The target is a rhodanese-like domain-containing protein from Blastopirellula marina.

Target sequence: MQSINADQLKTRQNQGERLTLINTLSEASFESTRIPGSINIPLEKSDFEKRVEQTIGGKNQPVVLYCASADCHSSTKAAKRLEESGFTEVMDFEGGAKEWEEQGGHLAHAS

Starting nanobody, numbered sequentially along the chain: DVQLQASGGGSVQAGGSLRLSCVASQNVSSFMLMGWYRQVPGSQRERVALILDDKAFYAGSVEGRFTISRDNAKNSIYLQMNNLKPEDSAVYYCRASSNGVYWGQGTQVTVSS

Backbone model:
Amino acid sequence: MQSINADQLKTRQNQGERLTLINTLSEASFESTRIPGSINIPLEKSDFEKRVEQTIGGKNQPVVLYCASADCHSSTKAAKRLEESGFTEVMDFEGGAKEWEEQGGHLAHAS
Amino acid sequence: DVQLQASGGGSVQAGGSLRLSCVASQNVSSFMLMGWYRQVPGSQRERVALILDDKAFYAGSVEGRFTISRDNAKNSIYLQMNNLKPEDSAVYYCRASSNGVYWGQGTQVTVSS
């Protein structure tokens, strides 16, 4: 699994890549604070790997996982599970929503 | 096999609205994922909106303007597109997934300035 930071993620998006960002936290956490355009698939959901596979369109598709911050390990655990299930291009955005905002990225919030 | 029939495309001025429909030949409640994708020539299809486990998710570029919905009685999903922009011009495709992936034929949306 590869680590990716906010600058690398922004660079790939600016080059026109349609990277799928998956937030691995609970629904409540996602609704509270999230990167715009990301999709919530909580790590604790049954069939997590199948849900990710169907969302990105196959195990060979690139996927970026994130959670709240570098102190949150949910995305790293999720990335390991995906690799063990045969996913081939898994990226872990370890800095998460906190790093995204610190580097000038916009976060969406529930009302 | 599942058949998906997309419709509702057309031409509209910027700021206008359109509603896309996708009718499935089987119960839409049985799919893990249903959604709308769009494609301009020379680009990959991009995800616009999807329903996963009864929750809707949107691309950042359409959030607040587009709404995906499901009507189980009509075996249909819809995409309500408000405040349309020229950048929204594309061929729109519906998708459904369960044990397999199914695509509808595209419907053209053209937004003029």
């Amino acid at each position: 699994m590869q680590s990716i930071n906010a600058d690398q993620l922004k660079t790939r998006q600016n080059q026109g890549e349609r990277l799928t960002l998956i937030n691995t936290l609970s629904e409540a956490s996602f609704e509270s604070t999230r990167i715009p355009g990301s999709i919530n698939i909580p790590l604790e959901k049954s069939d997590f790997e199948k849900r990710v596979e169907q969302t990105i369109g196959g195990k060979n598709q690139p996927v970026v996982l994130y959670c709240a911050s570098a102190d949150c390990h949910s995305s790293t655990k999720a990335a390991k599970r995906l690799e063990e299930s045969g996913f081939t291009e898994v990226m872990d955005f370890e800095g998460g929503a906190k790093e995204w905002e610190e580097q000038g990225g916009h976060l969406a919030h529930a009302s | 096999d599942v058949q998906l029939q997309a419709s509702g495309g057309g031409s509209v001025q910027a700021g206008g609205s359109l509603r896309l429909s996708c009718v499935a030949s089987q119960n839409v409640s049985s799919f893990m994922l249903m959604g709308w994708y769009r494609q301009v020539p020379g680009s990959q299809r991009e995800r616009v909106a999807l329903i996963l486990d009864d929750k809707a998710f949107y691309a950042g570029s359409v959030e607040g303007r587009f709404t995906i919905s499901r009507d189980n009685a009509k075996n249909s999903i819809y995409l309500q597109m408000n405040n349309l922009k020229p950048e929204d011009s594309a061929v729109y495709y519906c998708r459904a997934s369960s044990n397999g992936v199914y695509w509808g034929q595209g419907t053209q949306v053209t937004v003029s300035s």

All structures and outcomes here come from computation rather than measurement.

The first design, M32I/F57Y, takes the starting nanobody as its template. The binder's Met32, in CDR1, lies against the target's helical Lys50, Arg51 and Gln54, while Phe57, in CDR2, rests on target Phe30, Ile39 and Asn40. Under M32I/F57Y, predicted binding is worse, and no reliable pose emerges. The branched isoleucine may fit the helix poorly, or the tyrosine hydroxyl may intrude on a largely nonpolar patch.

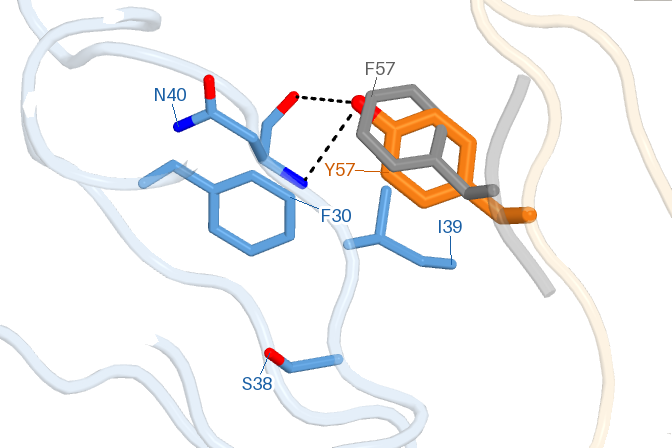
F57Y near target Phe30, Ile39 and Asn40, with the old side chain gray, the new one orange and target residues blue. In every panel, a dashed line is a polar contact in that particular model; the text goes by what most predictions agree on, which may be fewer bonds.

F57W/A59N enlarges the same ring and replaces the binder's Ala59, a CDR2 residue that grazes target Gly37. Once F57W/A59N is introduced, the nanobody is predicted to become a far weaker binder. Its placement is uncertain, but either larger side chain could crowd the interface.

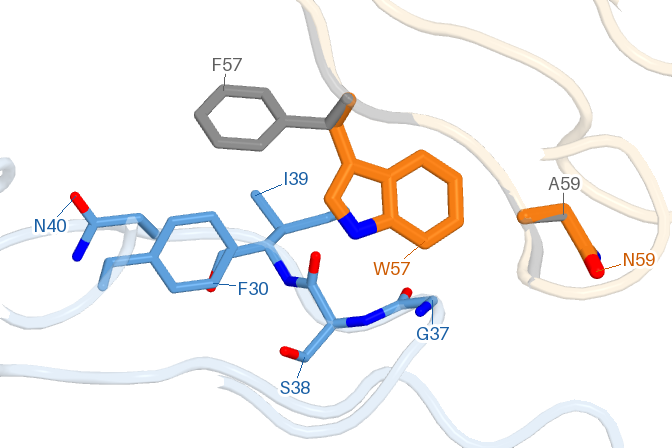
F57W/A59N overlaid on the template's pose, near target Phe30, Gly37, Ile39 and Asn40.

K55S/F57H pairs a histidine at position 57 with a change to the binder's Lys55, which reaches from CDR2 to form salt bridges with target Glu27 and Glu31. In this variant, the modelled hold on the target is weaker, with no dependable pose. Serine gives up the positive charge and histidine makes the ring polar, so either could be responsible.

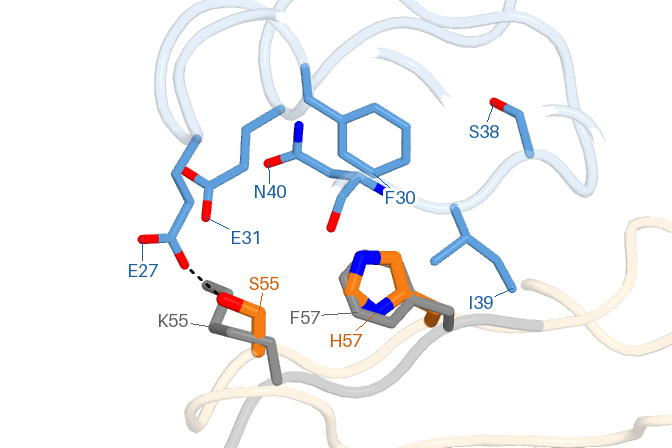
K55S/F57H near target Glu27, Phe30, Glu31, Ile39 and Asn40.

F57T changes only the binder residue lying on target Phe30, Ile39 and Asn40. Compared with the template, it ranks far lower for predicted binding and cannot be placed with confidence. This time the loss belongs to position 57: a small, polar threonine probably cannot cover the surface that phenylalanine does.

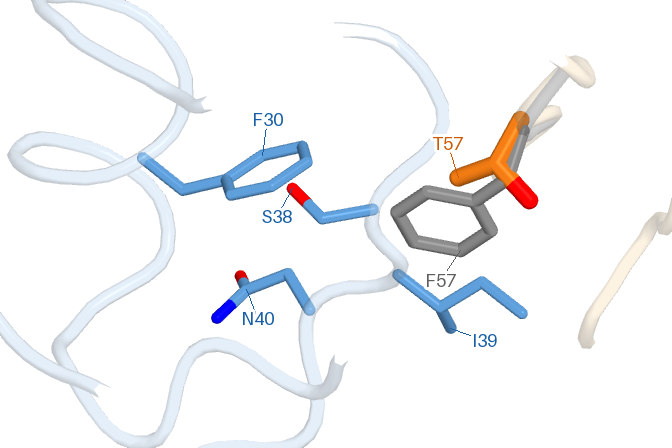
F57T overlaid on the template's pose, near target Phe30, Ile39 and Asn40.

D53I/S98A replaces the binder's Asp53, a CDR2 residue salt-bridged to target Arg51, and Ser98, which sits in CDR3 and brushes target Lys50 and Gln54. The computed verdict is a large loss, with the pose unresolved. Leaving the arginine without its acidic partner is a plausible cause, though the alanine may contribute.

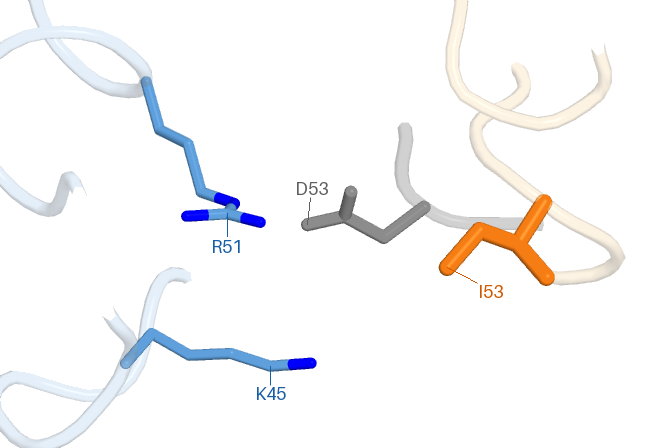
D53I overlaid on the template's pose, near target Lys45 and Arg51.

M32I/F57H again alters the binder's methionine on the target's Lys50–Gln54 stretch and its phenylalanine beside target Phe30. As modelled, this variant may well bind less tightly than the template, and it finds no convincing pose. Each substitution has appeared in another weakened design, but neither has been tested alone.

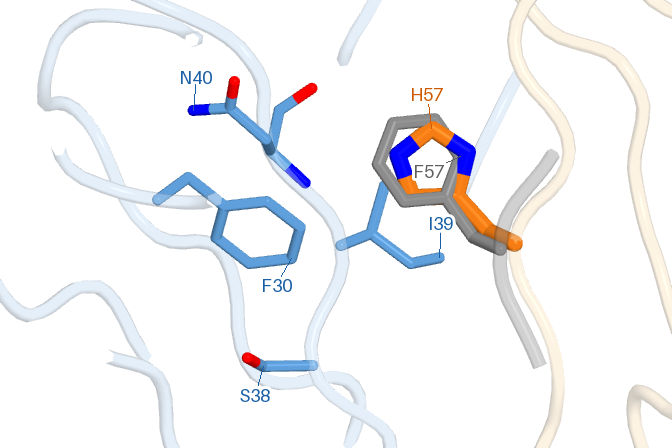
F57H near target Phe30, Ile39 and Asn40.

S97D/S98R puts charges into CDR3, where the binder's Ser97 hydrogen-bonds to target Gln54 and Ser98 lies at the edge of contact. Under S97D/S98R, predicted binding is much worse. There is no trustworthy pose to inspect, but aspartate may disturb the hydrogen bond, and arginine would bring a positive charge near target Lys50.

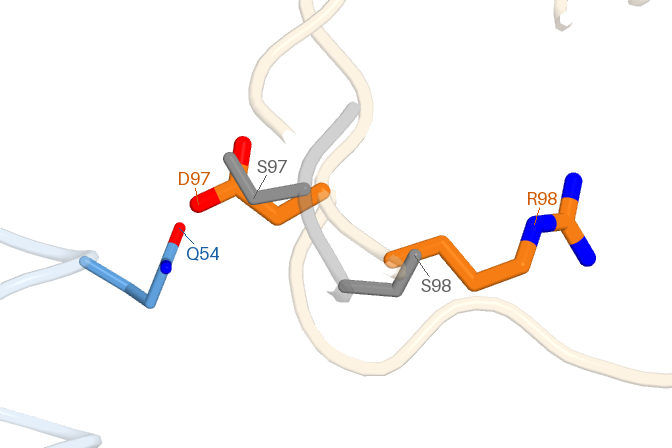
S97D/S98R overlaid on the template's pose, near target Gln54.

V101Q changes a CDR3 valine that makes only glancing contact with target Gln54. Once V101Q is introduced, the nanobody is predicted to become a tighter binder, and this design becomes the template. The glutamine itself only skims target Gly57. Elsewhere, the binder's Asn99 gains a hydrogen bond to target Lys50, while its Lys55 stops packing against target Glu27. The benefit may be indirect, through the way CDR3 settles.

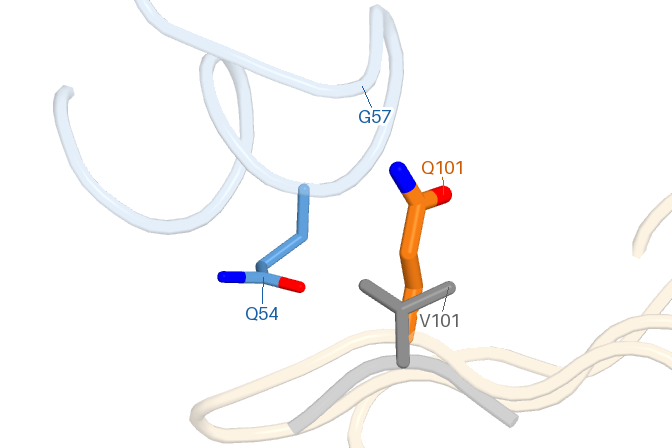
V101Q near target Gln54 and Gly57.

S98D/G100L also acts on CDR3. In the template, the binder's Ser98 makes a backbone hydrogen bond to target Gln54, which Gly100 scarcely reaches. In the S98D/G100L variant, the modelled hold on the target is stronger, and both substitutions are carried forward. Asp98 keeps the backbone bond and adds a salt bridge to target Lys50, whereas Leu100 makes no lasting contact. The binder's Lys55 regains its packing on target Glu27, and Ser97 loses its packing on target Gln54. The new charge pair is the likeliest explanation, although leucine could help by shaping the loop.

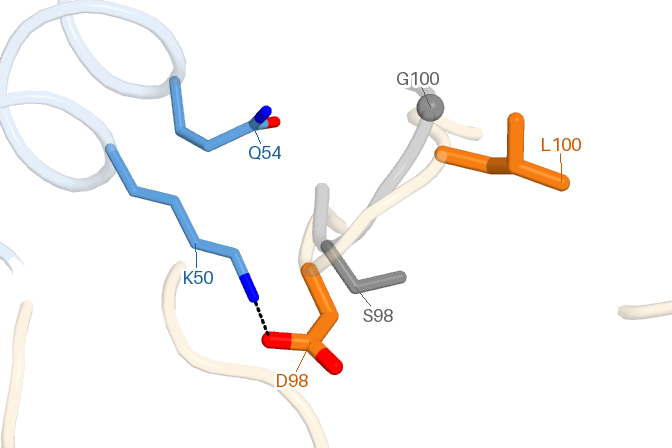
S98D/G100L near target Lys50 and Gln54.

M32G/A59P removes the binder side chain lying along target Lys50, Arg51 and Gln54, and puts proline beside target Gly37. Against the template, it ranks far lower for predicted binding and lacks a credible pose. Glycine probably leaves a gap against the helix, and proline may distort CDR2.

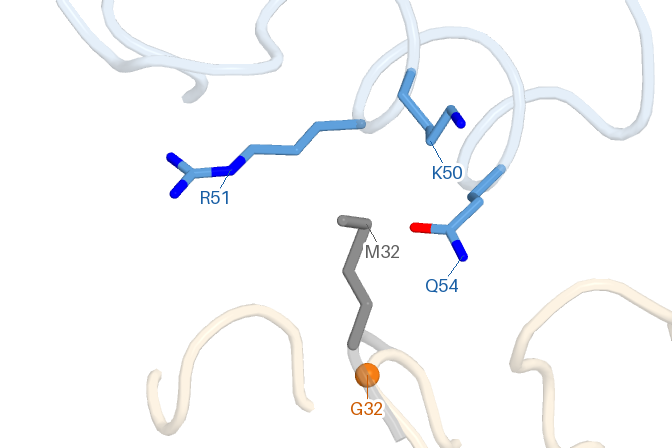
M32G near target Lys50, Arg51 and Gln54.

S97R/D98P replaces the binder's serine bonded to target Gln54 and its aspartate paired with target Lys50. The computed verdict is a large loss. Arg97 finds no steady partner, and Pro98 merely rests on Gln54, lacking both the charge and the backbone NH of aspartate. The binder's Arg95 and Asn99 lose their hydrogen bonds to the target's Gln54 backbone and Lys50, and its framework Glu46 loses a salt bridge to target Arg18. New packing of binder Gln44 on target Arg18 and binder Leu50 on target Ile39 apparently cannot offset the disrupted polar network.

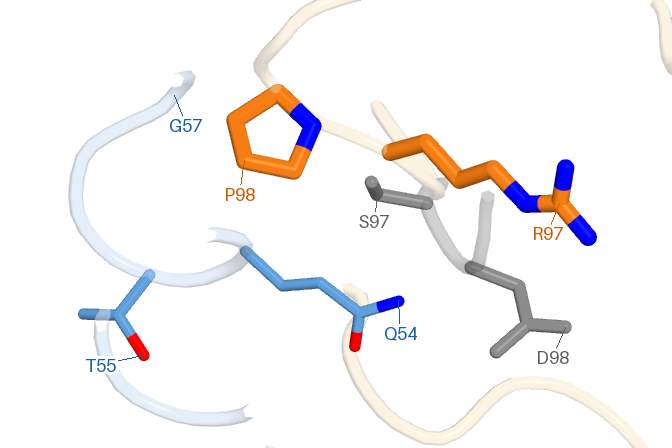
S97R/D98P with the template overlaid on the new pose, near target Gln54, Thr55 and Gly57.

L52A/S97L shortens the CDR2 leucine that meets Ile41 on a target strand and replaces the serine bonded to target Gln54. As modelled, it may well bind far less tightly than the template, and its position on the target is unclear. The loss of a hydrophobic contact, a hydrogen bond or both could account for this.

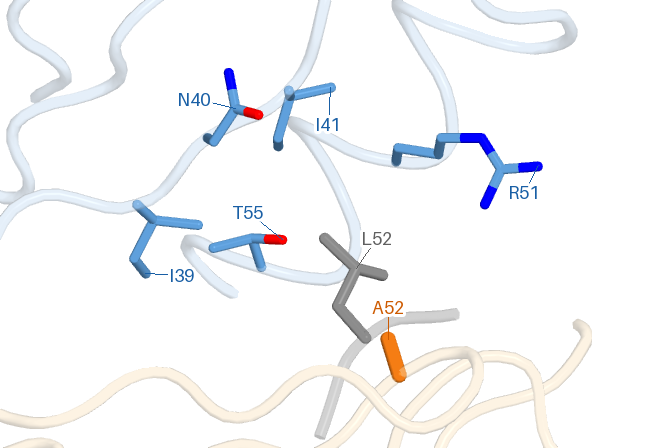
L52A overlaid on the template's pose, near target Ile39, Ile41 and Thr55.

M32L/Q101V exchanges the binder's methionine on the target helix for leucine and returns Gln101, which skirts target Gly57, to valine. Under M32L/Q101V, predicted binding is much worse. Yet Leu32 touches the same residues as methionine, Val101 again grazes target Gln54, and the binder's Asp53 gains a salt bridge to target Lys45. These contacts do not explain the drop, though undoing the favorable V101Q probably contributes.

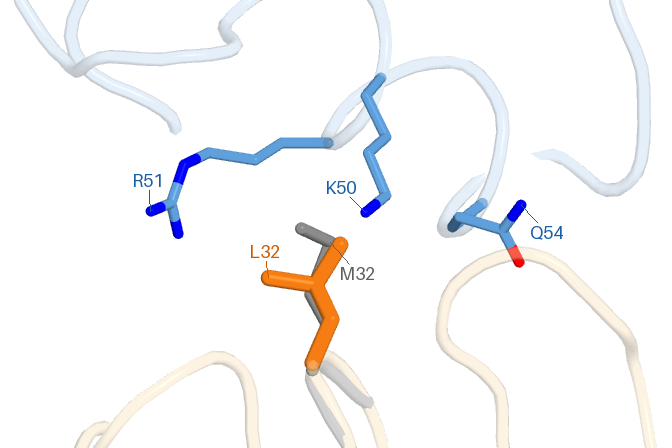
M32L near target Lys50, Arg51 and Gln54.

L50V/K55R alters two CDR2 residues: Leu50, in marginal contact with target Ile39 and Thr55, and Lys55, salt-bridged to target Glu27. Once L50V/K55R is introduced, the nanobody is predicted to bind more tightly, and the design becomes the template. Val50 only brushes target Ile39. Arg55 keeps the salt bridge and also packs against and hydrogen-bonds to target Asn40. Its broad guanidinium group can serve both partners, which suggests a reason for the gain, though valine's share is unknown.

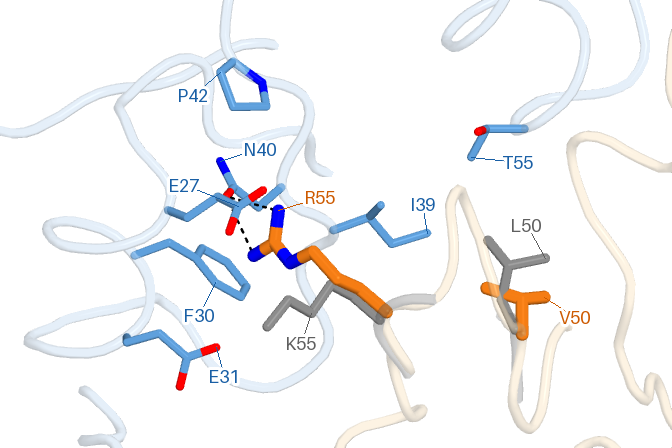
L50V/K55R near target Glu27, Ile39, Asn40 and Thr55.

F57L places an aliphatic side chain where the binder's ring meets target Phe30, Ile39 and Asn40. In this variant, the modelled hold is far weaker, and no reliable pose remains. Hydrophobicity alone thus seems insufficient. Together with the earlier replacements, this suggests that the site prefers a flat, nonpolar ring of phenylalanine's size.

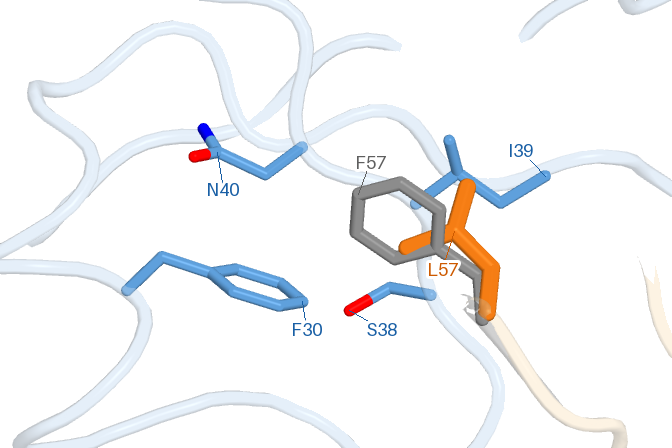
F57L overlaid on the template's pose, near target Phe30, Ile39 and Asn40.

R55K/N99D reverts the binder's arginine spanning target Glu27 and Asn40, and puts an acid in place of Asn99, which hydrogen-bonds to target Lys50. Beside the template, it ranks lower for predicted binding. Lys55 packs on target Glu27 and pairs with Glu31 but loses Asn40, while Asp99 forms a salt bridge with target Lys50. The lost arginine contacts may matter more than another acid near a lysine already paired with the binder's Asp98.

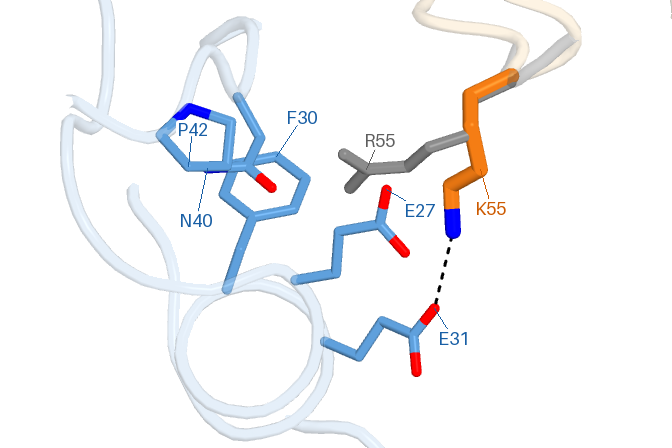
R55K near target Glu27, Glu31 and Asn40.

N99S shortens that same CDR3 asparagine bonded to target Lys50. The computed verdict is roughly neutral, so the template stays. Ser99 only grazes target Lys50 and Gln54, implying that the hydrogen bond is dispensable, perhaps because the binder's Asp98 already engages the lysine.

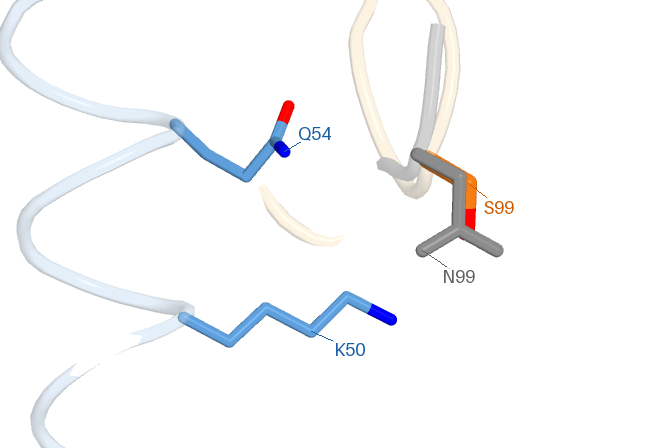
N99S near target Lys50 and Gln54.

The best design overall is L50V/K55R/S98D/G100L/V101Q. It has a confidently modelled interface and is predicted to bind far better than the starting nanobody.

Final sequence: DVQLQASGGGSVQAGGSLRLSCVASQNVSSFMLMGWYRQVPGSQRERVAVILDDRAFYAGSVEGRFTISRDNAKNSIYLQMNNLKPEDSAVYYCRASDNLQYWGQGTQVTVSS

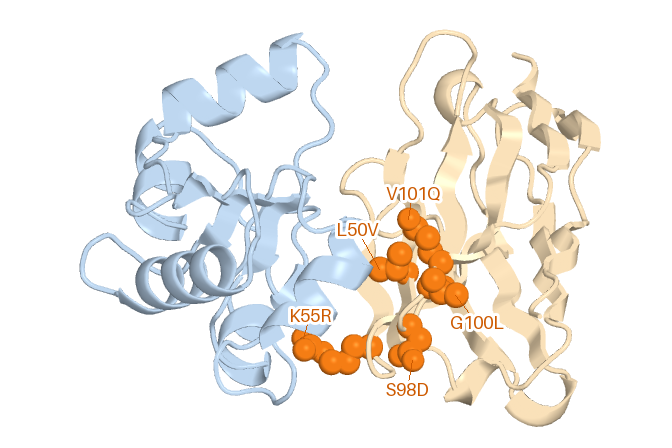
The final complex, with the target pale blue, the binder pale orange and side chains that differ from the start as orange spheres.

For this target, the predictions favor a nonpolar core bordered by matched charges. The clearest requirement is phenylalanine at binder position 57, against target Phe30, Ile39 and Asn40. The binder's Met32, Leu33 and Leu52 supply further packing on the target's Lys50–Thr55 stretch and Ile41. Around them, the favored designs place acids at binder positions 53 and 98, facing target Arg51 and Lys50, and arginine at 55, facing target Glu27 and Asn40. They keep a small hydrogen-bonding serine at 97 for target Gln54 and prefer glutamine to valine at 101, while 99 accepts asparagine or serine.

The binder's Glu46, Arg47, Glu63 and Arg95 make polar contacts with target Arg18, Thr20, Arg34 and the Gln54 backbone, respectively, but their importance is untested. The predictions argue most firmly against replacing Phe57. On the evidence of paired substitutions only, they also discourage changing Met32, shrinking Leu52, removing the acid at 53, enlarging Ser97, or putting arginine or proline at 98.